Nanobody design against a bacterial AraC/XylS-type helix-turn-helix protein

An isoleucine on one of the target's helices lies at the center of this binding site, with a loop and several arginines and lysines around it. The target is a bacterial HTH AraC/XylS-type domain-containing protein, and the binder is a 118-residue nanobody (VHH). All structures and outcomes here are computed, so every statement about binding is a prediction from a modeled interface.

Target sequence: MLLSKSGDTLFNLADQEGRYGRIAAVLQEIHTNYSSTLNVADLANAANMSVSSFHTAFRNVTLESPIQYIKKVRLNKGRELICFQGKRVNEAADMVGYSSAAQFSREFKRQFNLAPKDAAHQAA

Starting binder: EVQLQASGGGLVQPGGSLRLSCAASGITISLYEMSWYRQAPGKQREVVATIFVDGYKEYQDSVEGRFTISRDMAKNTVYLQMNSLKPEDTAVYFCNAESVVTIGEEYWGQGTQVTVSS

Backbone model:
């Protein structure tokens, strides 16, 4: 490996690819553990990034903030529980990691344009 | 103890402007996704604008171009500049802070009434 003005670009690309790989690992962690108490600072640390760098890198990969991404994962699973497993709204909210059924329902409706109870009626 | 103090509401004519302020204490807003919500009578509370930790901003379609969310880290305060106000903007506006450290941790301010003409 030789360093030059182009070498600085190559190091930046390699570092960026390493950061994207670490973001991919964080995504796997989120999908595996979405219902548990997740701490974004811990996720950033596991990715070997500052919180600020982590948010930027995460948005570059997913187009969303880490919190909004985690909520999307939780809400998709919540919809499955309600629509395909017949869970009640408050039960589904708890199972996917929401401590407030009201917050779950508000955010569910924002995500799906349907209240959770109406989504059960329209199960595919 | 976390407190979000929302202020700046009032009565205004259509086409007018208002600036809402949300002064936070007990938290540092740089570690929170800060949002303004509104709730009109008989309607569900809906998000109007959000400013993310990295400075990215999102707006509800109906207010984009008219409303601007901003923050002042030194004053630990979030603002909503509302221009070209319409009767449909009439609602109680709430400040919300959601932690980026502890998922699901959120705080709400007291509402401030915005009324656009009668």
């Amino acid at each position: 490996m030789l360093l030059s003005k182009s070498g600085d670009t190559l190091f930046n690309l390699a570092d960026q690819e390493g950061r994207y790989g670490r973001i991919a690992a964080v995504l796997q962690e989120i999908h595996t553990n979405y219902s548990s108490t997740l701490n974004v600072a811990d996720l950033a640390n596991a990715a070997n990034m500052s919180v600020s760098s982590f948010h930027t890198a995460f948005r570059n990969v997913t187009l969303e903030s880490p919190i909004q991404y985690i909520k999307k994962v939780r809400l998709n699973k919540g919809r499955e529980l309600i629509c395909f497993q017949g869970k009640r709204v408050n039960e589904a909210a708890d199972m996917v990691g929401y401590s407030s059924a009201a917050q779950f329902s508000r955010e569910f409706k924002r995500q799906f344009n349907l209240a959770p109870k109406d989504a059960a009626h329209q199960a595919a | 103890e976390v407190q979000l103090q929302a202020s700046g509401g009032g009565l205004v004519q259509p086409g007018g402007s208002l600036r809402l302020s949300c002064a936070a204490s007990g938290i540092t807003i740089s570690l929170y996704e800060m949002s303004w919500y509104r709730q009109a009578p008989g309607k569900q509370r809906e998000v109007v604008a959000t400013i993310f930790v990295d400075g990215y901003k999102e707006y509800q379609d109906s207010v984009e171009g008219r409303f601007t969310i901003s923050r002042d880290m030194a004053k630990n305060t979030v603002y909503l500049q509302m221009n070209s106000l319409k009767p449909e903007d009439t609602a109680v506006y709430f400040c919300n802070a959601e932690s980026v450290v502890t998922i699901g941790e959120e705080y709400w301010g007291q509402g401030t009434q915005v009324t656009v003409s009668s």

Numbering is sequential along each chain and follows no antibody scheme. At the start, binder residues E33, E98, V100 and I103 surround that isoleucine, target I67. CDR2 faces target H55, R59 and S65, while the framework meets target R106, K109 and R110. Each step changes the reference, meaning the best design so far, and is compared with it.

Step 1 is V53R/Y56E, and the bottom line is much poorer predicted binding. In the reference, these CDR2 residues rest against target H55 and R59, respectively. The variant has no reliable pose, although glutamate might seem a natural partner for R59. Either change could be responsible.

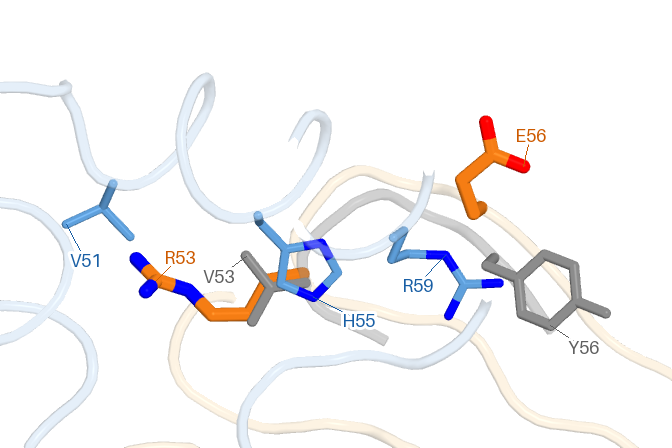
V53R/Y56E near target V51, H55 and R59, with old side chains gray, new ones orange and target residues blue. Only one of the repeated predictions is pictured each time, with dashes for its possible hydrogen bonds; the text follows the consensus of the predictions, so the two can differ.

After T102L/I103D in step 2, the binder is expected to hold the target far more loosely than the reference does. Binder T102 has no consistent contact, but I103 nestles among target L38, V40, I67 and I70. No dependable pose emerges, perhaps because a carboxylate is costly to bury in this hydrophobic patch.

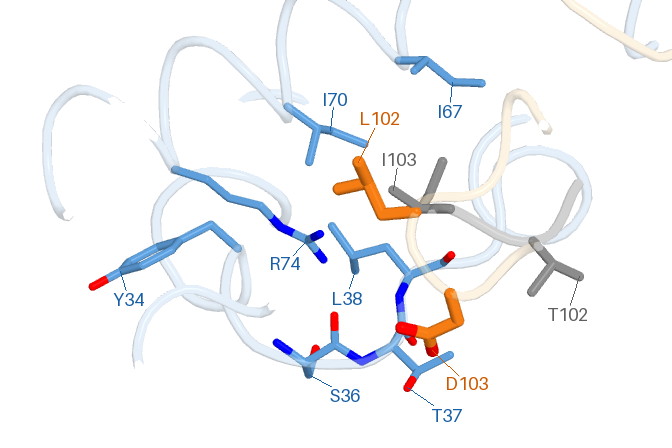
T102L/I103D overlaid on the earlier pose, near target L38, I67, I70 and R74.

The modeled interface after E58R in step 3 is plausibly more stable. The CDR2 glutamate has no lasting contact, whereas arginine hydrogen-bonds to the backbone of target L63, probably helped by its reach. Binder D54 gains contacts with target H55 and T56, and binder E98 with target Q68, though binder V101 loses its backbone bond to target V40. E58R is carried into the reference.

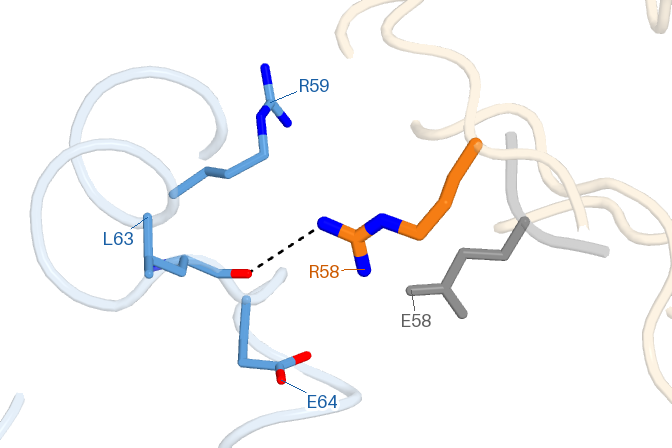
E58R beside target R59, L63 and E64.

In step 4, the Y56Q/V101T variant's predicted affinity sinks far below the reference. Beforehand, binder Y56 lies against target R59 and the V101 backbone bonds to target N39. Afterward the binder cannot be placed with confidence. This step and step 1 both remove the Y56 ring, which may matter, but neither isolates it.

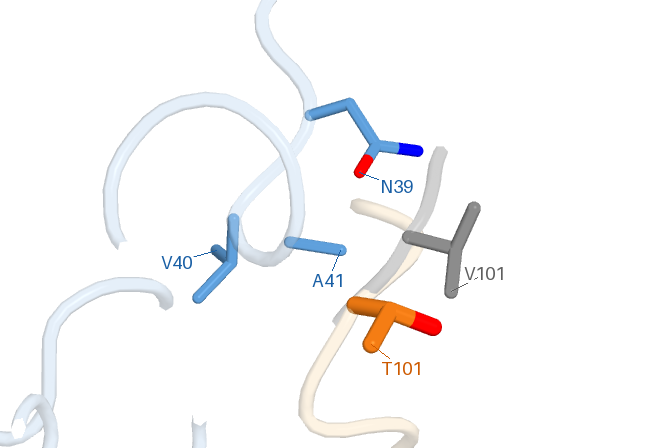
V101T beside target N39, V40 and A41.

The computed affinity conferred by V53N in step 5 trails that of the reference. Asparagine still touches target H55, and the binder's V100 backbone gains a bond to that histidine. However, binder E33, D54 and V101 lose contacts with target I67, H55 and N39, respectively. A nonpolar valine may seat CDR2 better here.

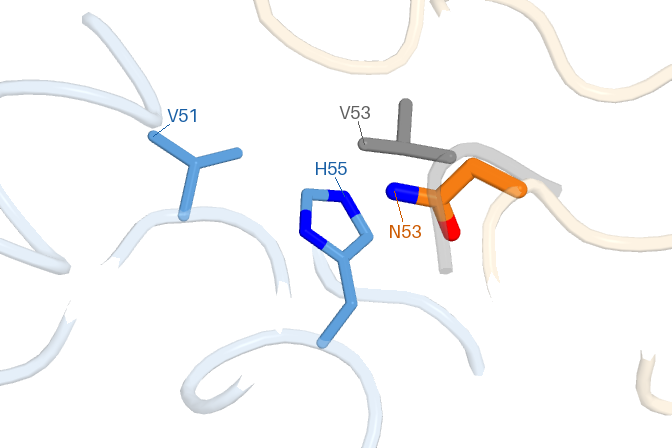
V53N next to target V51 and H55.

Following D54L/S99W in step 6, the complex is predicted to be much less stable. Binder D54 has a salt bridge to target R59, a hydrogen bond to T56 and packing with S52 and H55, while binder S99 only grazes target I67. The variant docks differently, with L54 at target A25 and Q28 and W99 at target S4 and K5. Lost charge pairing or added bulk could each disfavor the original pose.

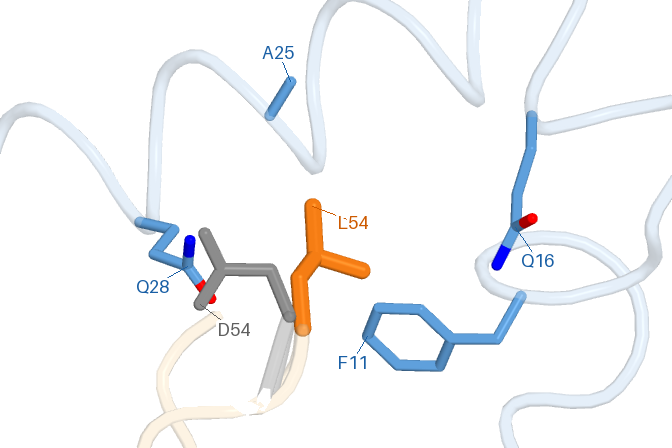
D54L near target F11, Q16, A25 and Q28, with the earlier binder overlaid on the variant's pose.

The bottom line on E106Y in step 7 is poorer predicted binding. This CDR3 glutamate forms a salt bridge with target R110, despite lying near the like-charged target E107. Tyrosine instead leans on target Q103, and binder G104 loses its backbone bond to that residue. Relieving the repulsion apparently does not repay these losses.

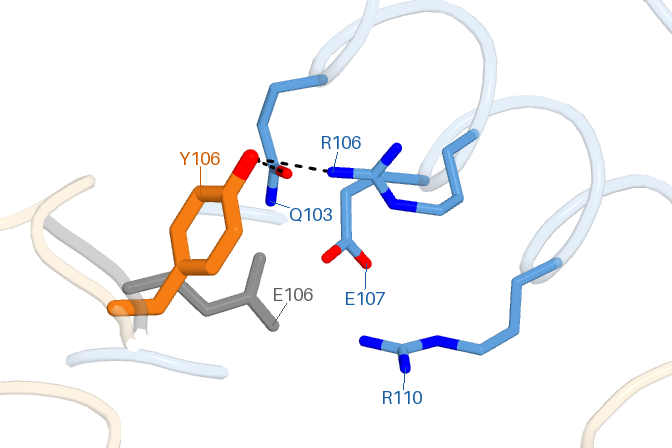
E106Y among target Q103, R106, E107 and R110.

After E33Y in step 8, the modeled binder grips the target far more loosely than the reference does. The CDR1 glutamate hydrogen-bonds to target S65 and Q68 and lies against I67. With tyrosine there is no convincing pose. The ring likely crowds this central spot and cannot reproduce the carboxylate's bonds.

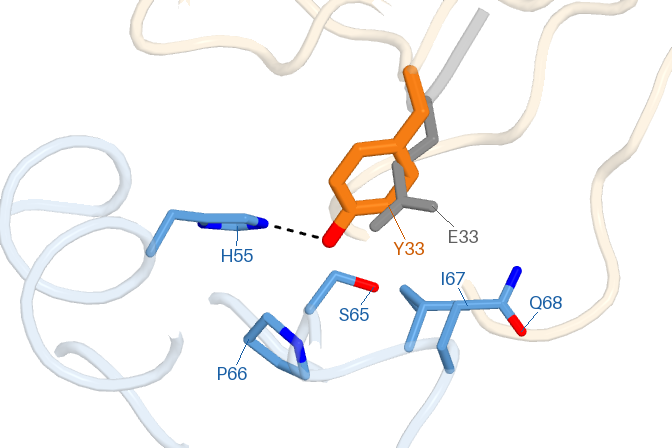
E33Y facing target H55, S65, P66, I67 and Q68.

The modeled interface after E98M/S99G in step 9 is plausibly far less stable. Binder E98 pairs with target K71, hydrogen-bonds to Q68 and packs against I67, while binder S99 contributes little contact. The variant finds no settled pose. Methionine gives up the charge and glycine may loosen CDR3, but their effects cannot be separated.

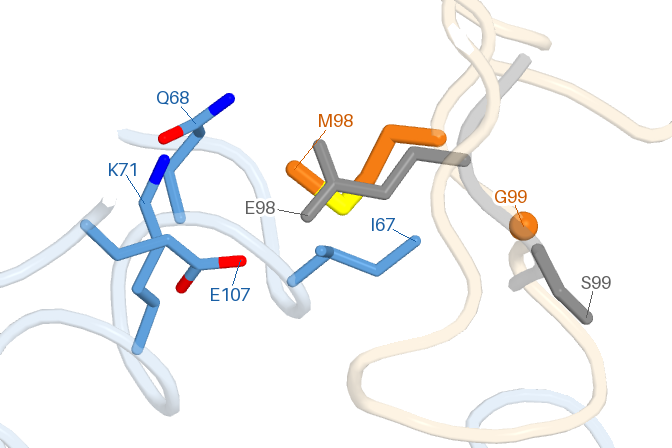
E98M/S99G near target I67, Q68, K71 and E107.

In step 10, the Y56L/I103V variant's computed affinity falls well below the reference. Binder Y56 loses the ring that meets target R59, and I103 loses a carbon from the side chain touching target V40, I67 and I70. No trustworthy pose remains. Removing the ring is the larger chemical difference, making it the likelier cause.

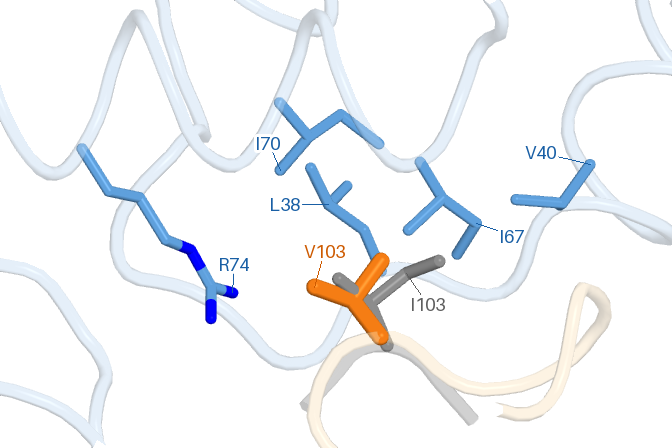
I103V amid target L38, V40, I67, I70 and R74.

The predicted affinity conferred by V101I/I103P in step 11 trails that of the reference. At binder position 101, a backbone bond to target N39 fades to a faint touch. Proline at 103 meets target L38 but gives up isoleucine's packing with V40, I67 and I70. Its constrained ring may fit the patch poorly.

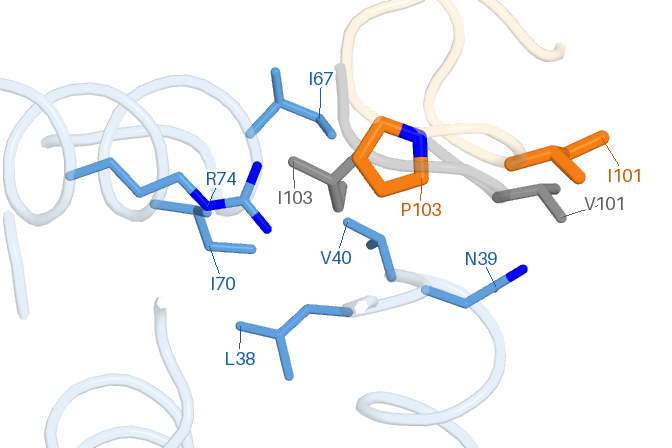
V101I/I103P beside target L38, N39, V40, I67, I70 and R74.

Following V100E/V101E in step 12, the complex is predicted to be much more stable. Binder E100 keeps valine's packing with target H55 and I67, hydrogen-bonds to H55, and meets V40 through both packing and a backbone-to-backbone bond. Binder E101 only brushes target L38 and N39, without valine's backbone bond. Binder I103 gains a backbone-to-backbone bond with target L38, while the bridge from binder E106 to target R110 and the bond from binder D54 to target T56 disappear. Closer pairing of CDR3 with the target loop may explain the gain, though neither change is tested alone. Both enter the reference.

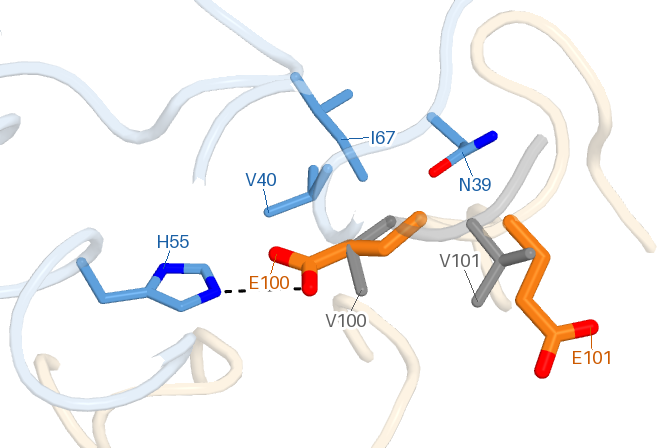
V100E/V101E against target N39, V40, H55 and I67.

The bottom line on F52Y in step 13 is much poorer predicted binding. Binder F52 rests on target S65, and tyrosine keeps that contact while adding one with R59. The contacts do not explain the drop, though the hydroxyl may be hard to accommodate.

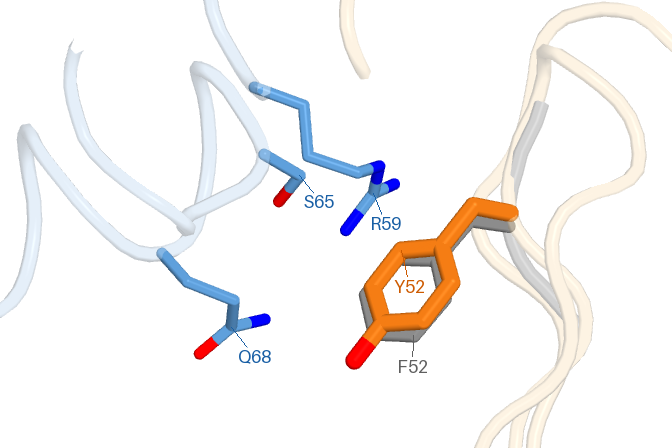
F52Y near target R59, S65 and Q68.

After R58E/I103K in step 14, the binder is expected to hold on far more weakly than the reference. By now binder R58 bonds to the target L63 backbone and pairs with target E64. Binder I103 packs with target L38, N39 and I70, and its backbone bonds to L38 and R74. The variant has no credible pose. Glutamate would face a like charge at E64 and lysine would enter a hydrophobic patch, so both may contribute.

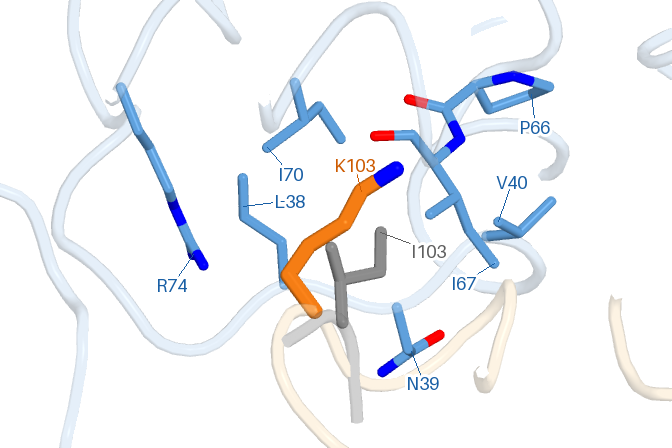
I103K overlaid on the earlier pose, near target L38, V40, I67, I70 and R74.

The modeled interface after K57P/S99V in step 15 is plausibly about as stable as before. Neither lysine nor proline at binder position 57 engages the target steadily, and valine at 99 grazes target I67 just as serine does. Binder F52 gains packing with target R59 and Q68, while binder D54 loses it with target H55. The reference is unchanged.

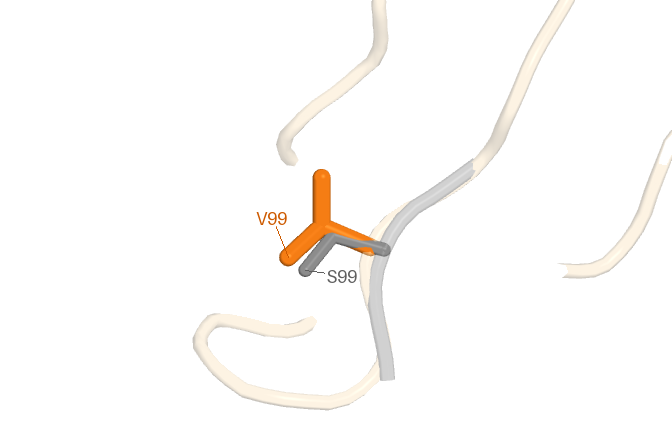
S99V, with no target residue close enough to be drawn.

In step 16, the I103V/E105K variant's predicted affinity rises above the reference. Binder V103 keeps the backbone bonds to target L38 and R74 and the packing with L38 and I70, exchanging N39 for I67. Binder F52 gains contact with target R59, and binder D54 loses contact with target H55. Binder position 105 has no steady contact with either side chain, so the source of the gain is uncertain. Valine's acceptability here points toward Y56L as the problem in step 10, although the surrounding CDR3 differs. Both changes are kept.

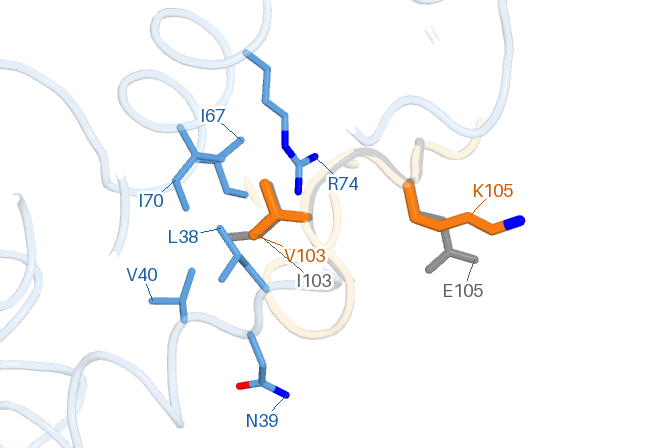
I103V/E105K near target L38, N39, V40, I67, I70 and R74.

The best design therefore carries E58R/V100E/V101E/I103V/E105K. It has a confidently modeled interface and is predicted to bind far better than the start.

Final binder: EVQLQASGGGLVQPGGSLRLSCAASGITISLYEMSWYRQAPGKQREVVATIFVDGYKRYQDSVEGRFTISRDMAKNTVYLQMNSLKPEDTAVYFCNAESEETVGKEYWGQGTQVTVSS

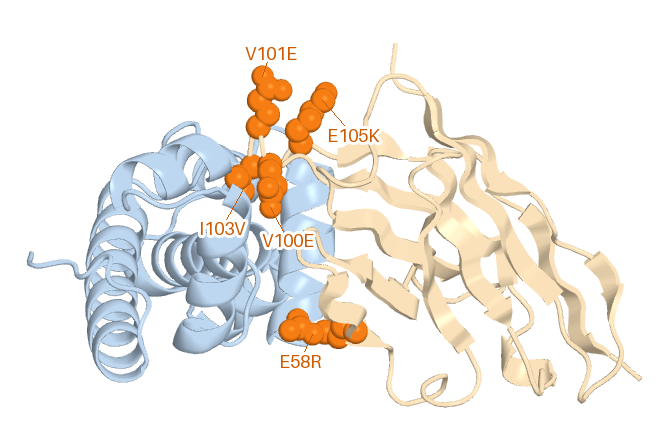
The whole final complex, with the target pale blue, the binder pale orange and side chains that differ from the start as orange spheres.

For this target, the predictions favor a CDR3 whose backbone pairs with target L38 and V40. Glutamate at binder position 100 suits target H55, in a design that also has glutamate at 101. Position 103 does best with isoleucine or valine against target L38, I67 and I70, and variants with a charge or proline there all fare worse. Binder glutamates are favored at 33 for target S65 and Q68, at 106 for target R106 or R110 and, less certainly, at 98 for target K71.

In CDR2, the predictions favor phenylalanine at 52, valine at 53 against target H55, and arginine at 58 reaching target L63 and E64. Binder D54 and Y56, both at target R59, appear worth keeping, though they are only changed alongside other residues. Binder positions 57 and 99 seem to tolerate proline and valine, respectively. The clearest changes to avoid, each predicted to weaken binding on its own, are tyrosine at 33, 52 or 106 and asparagine at 53.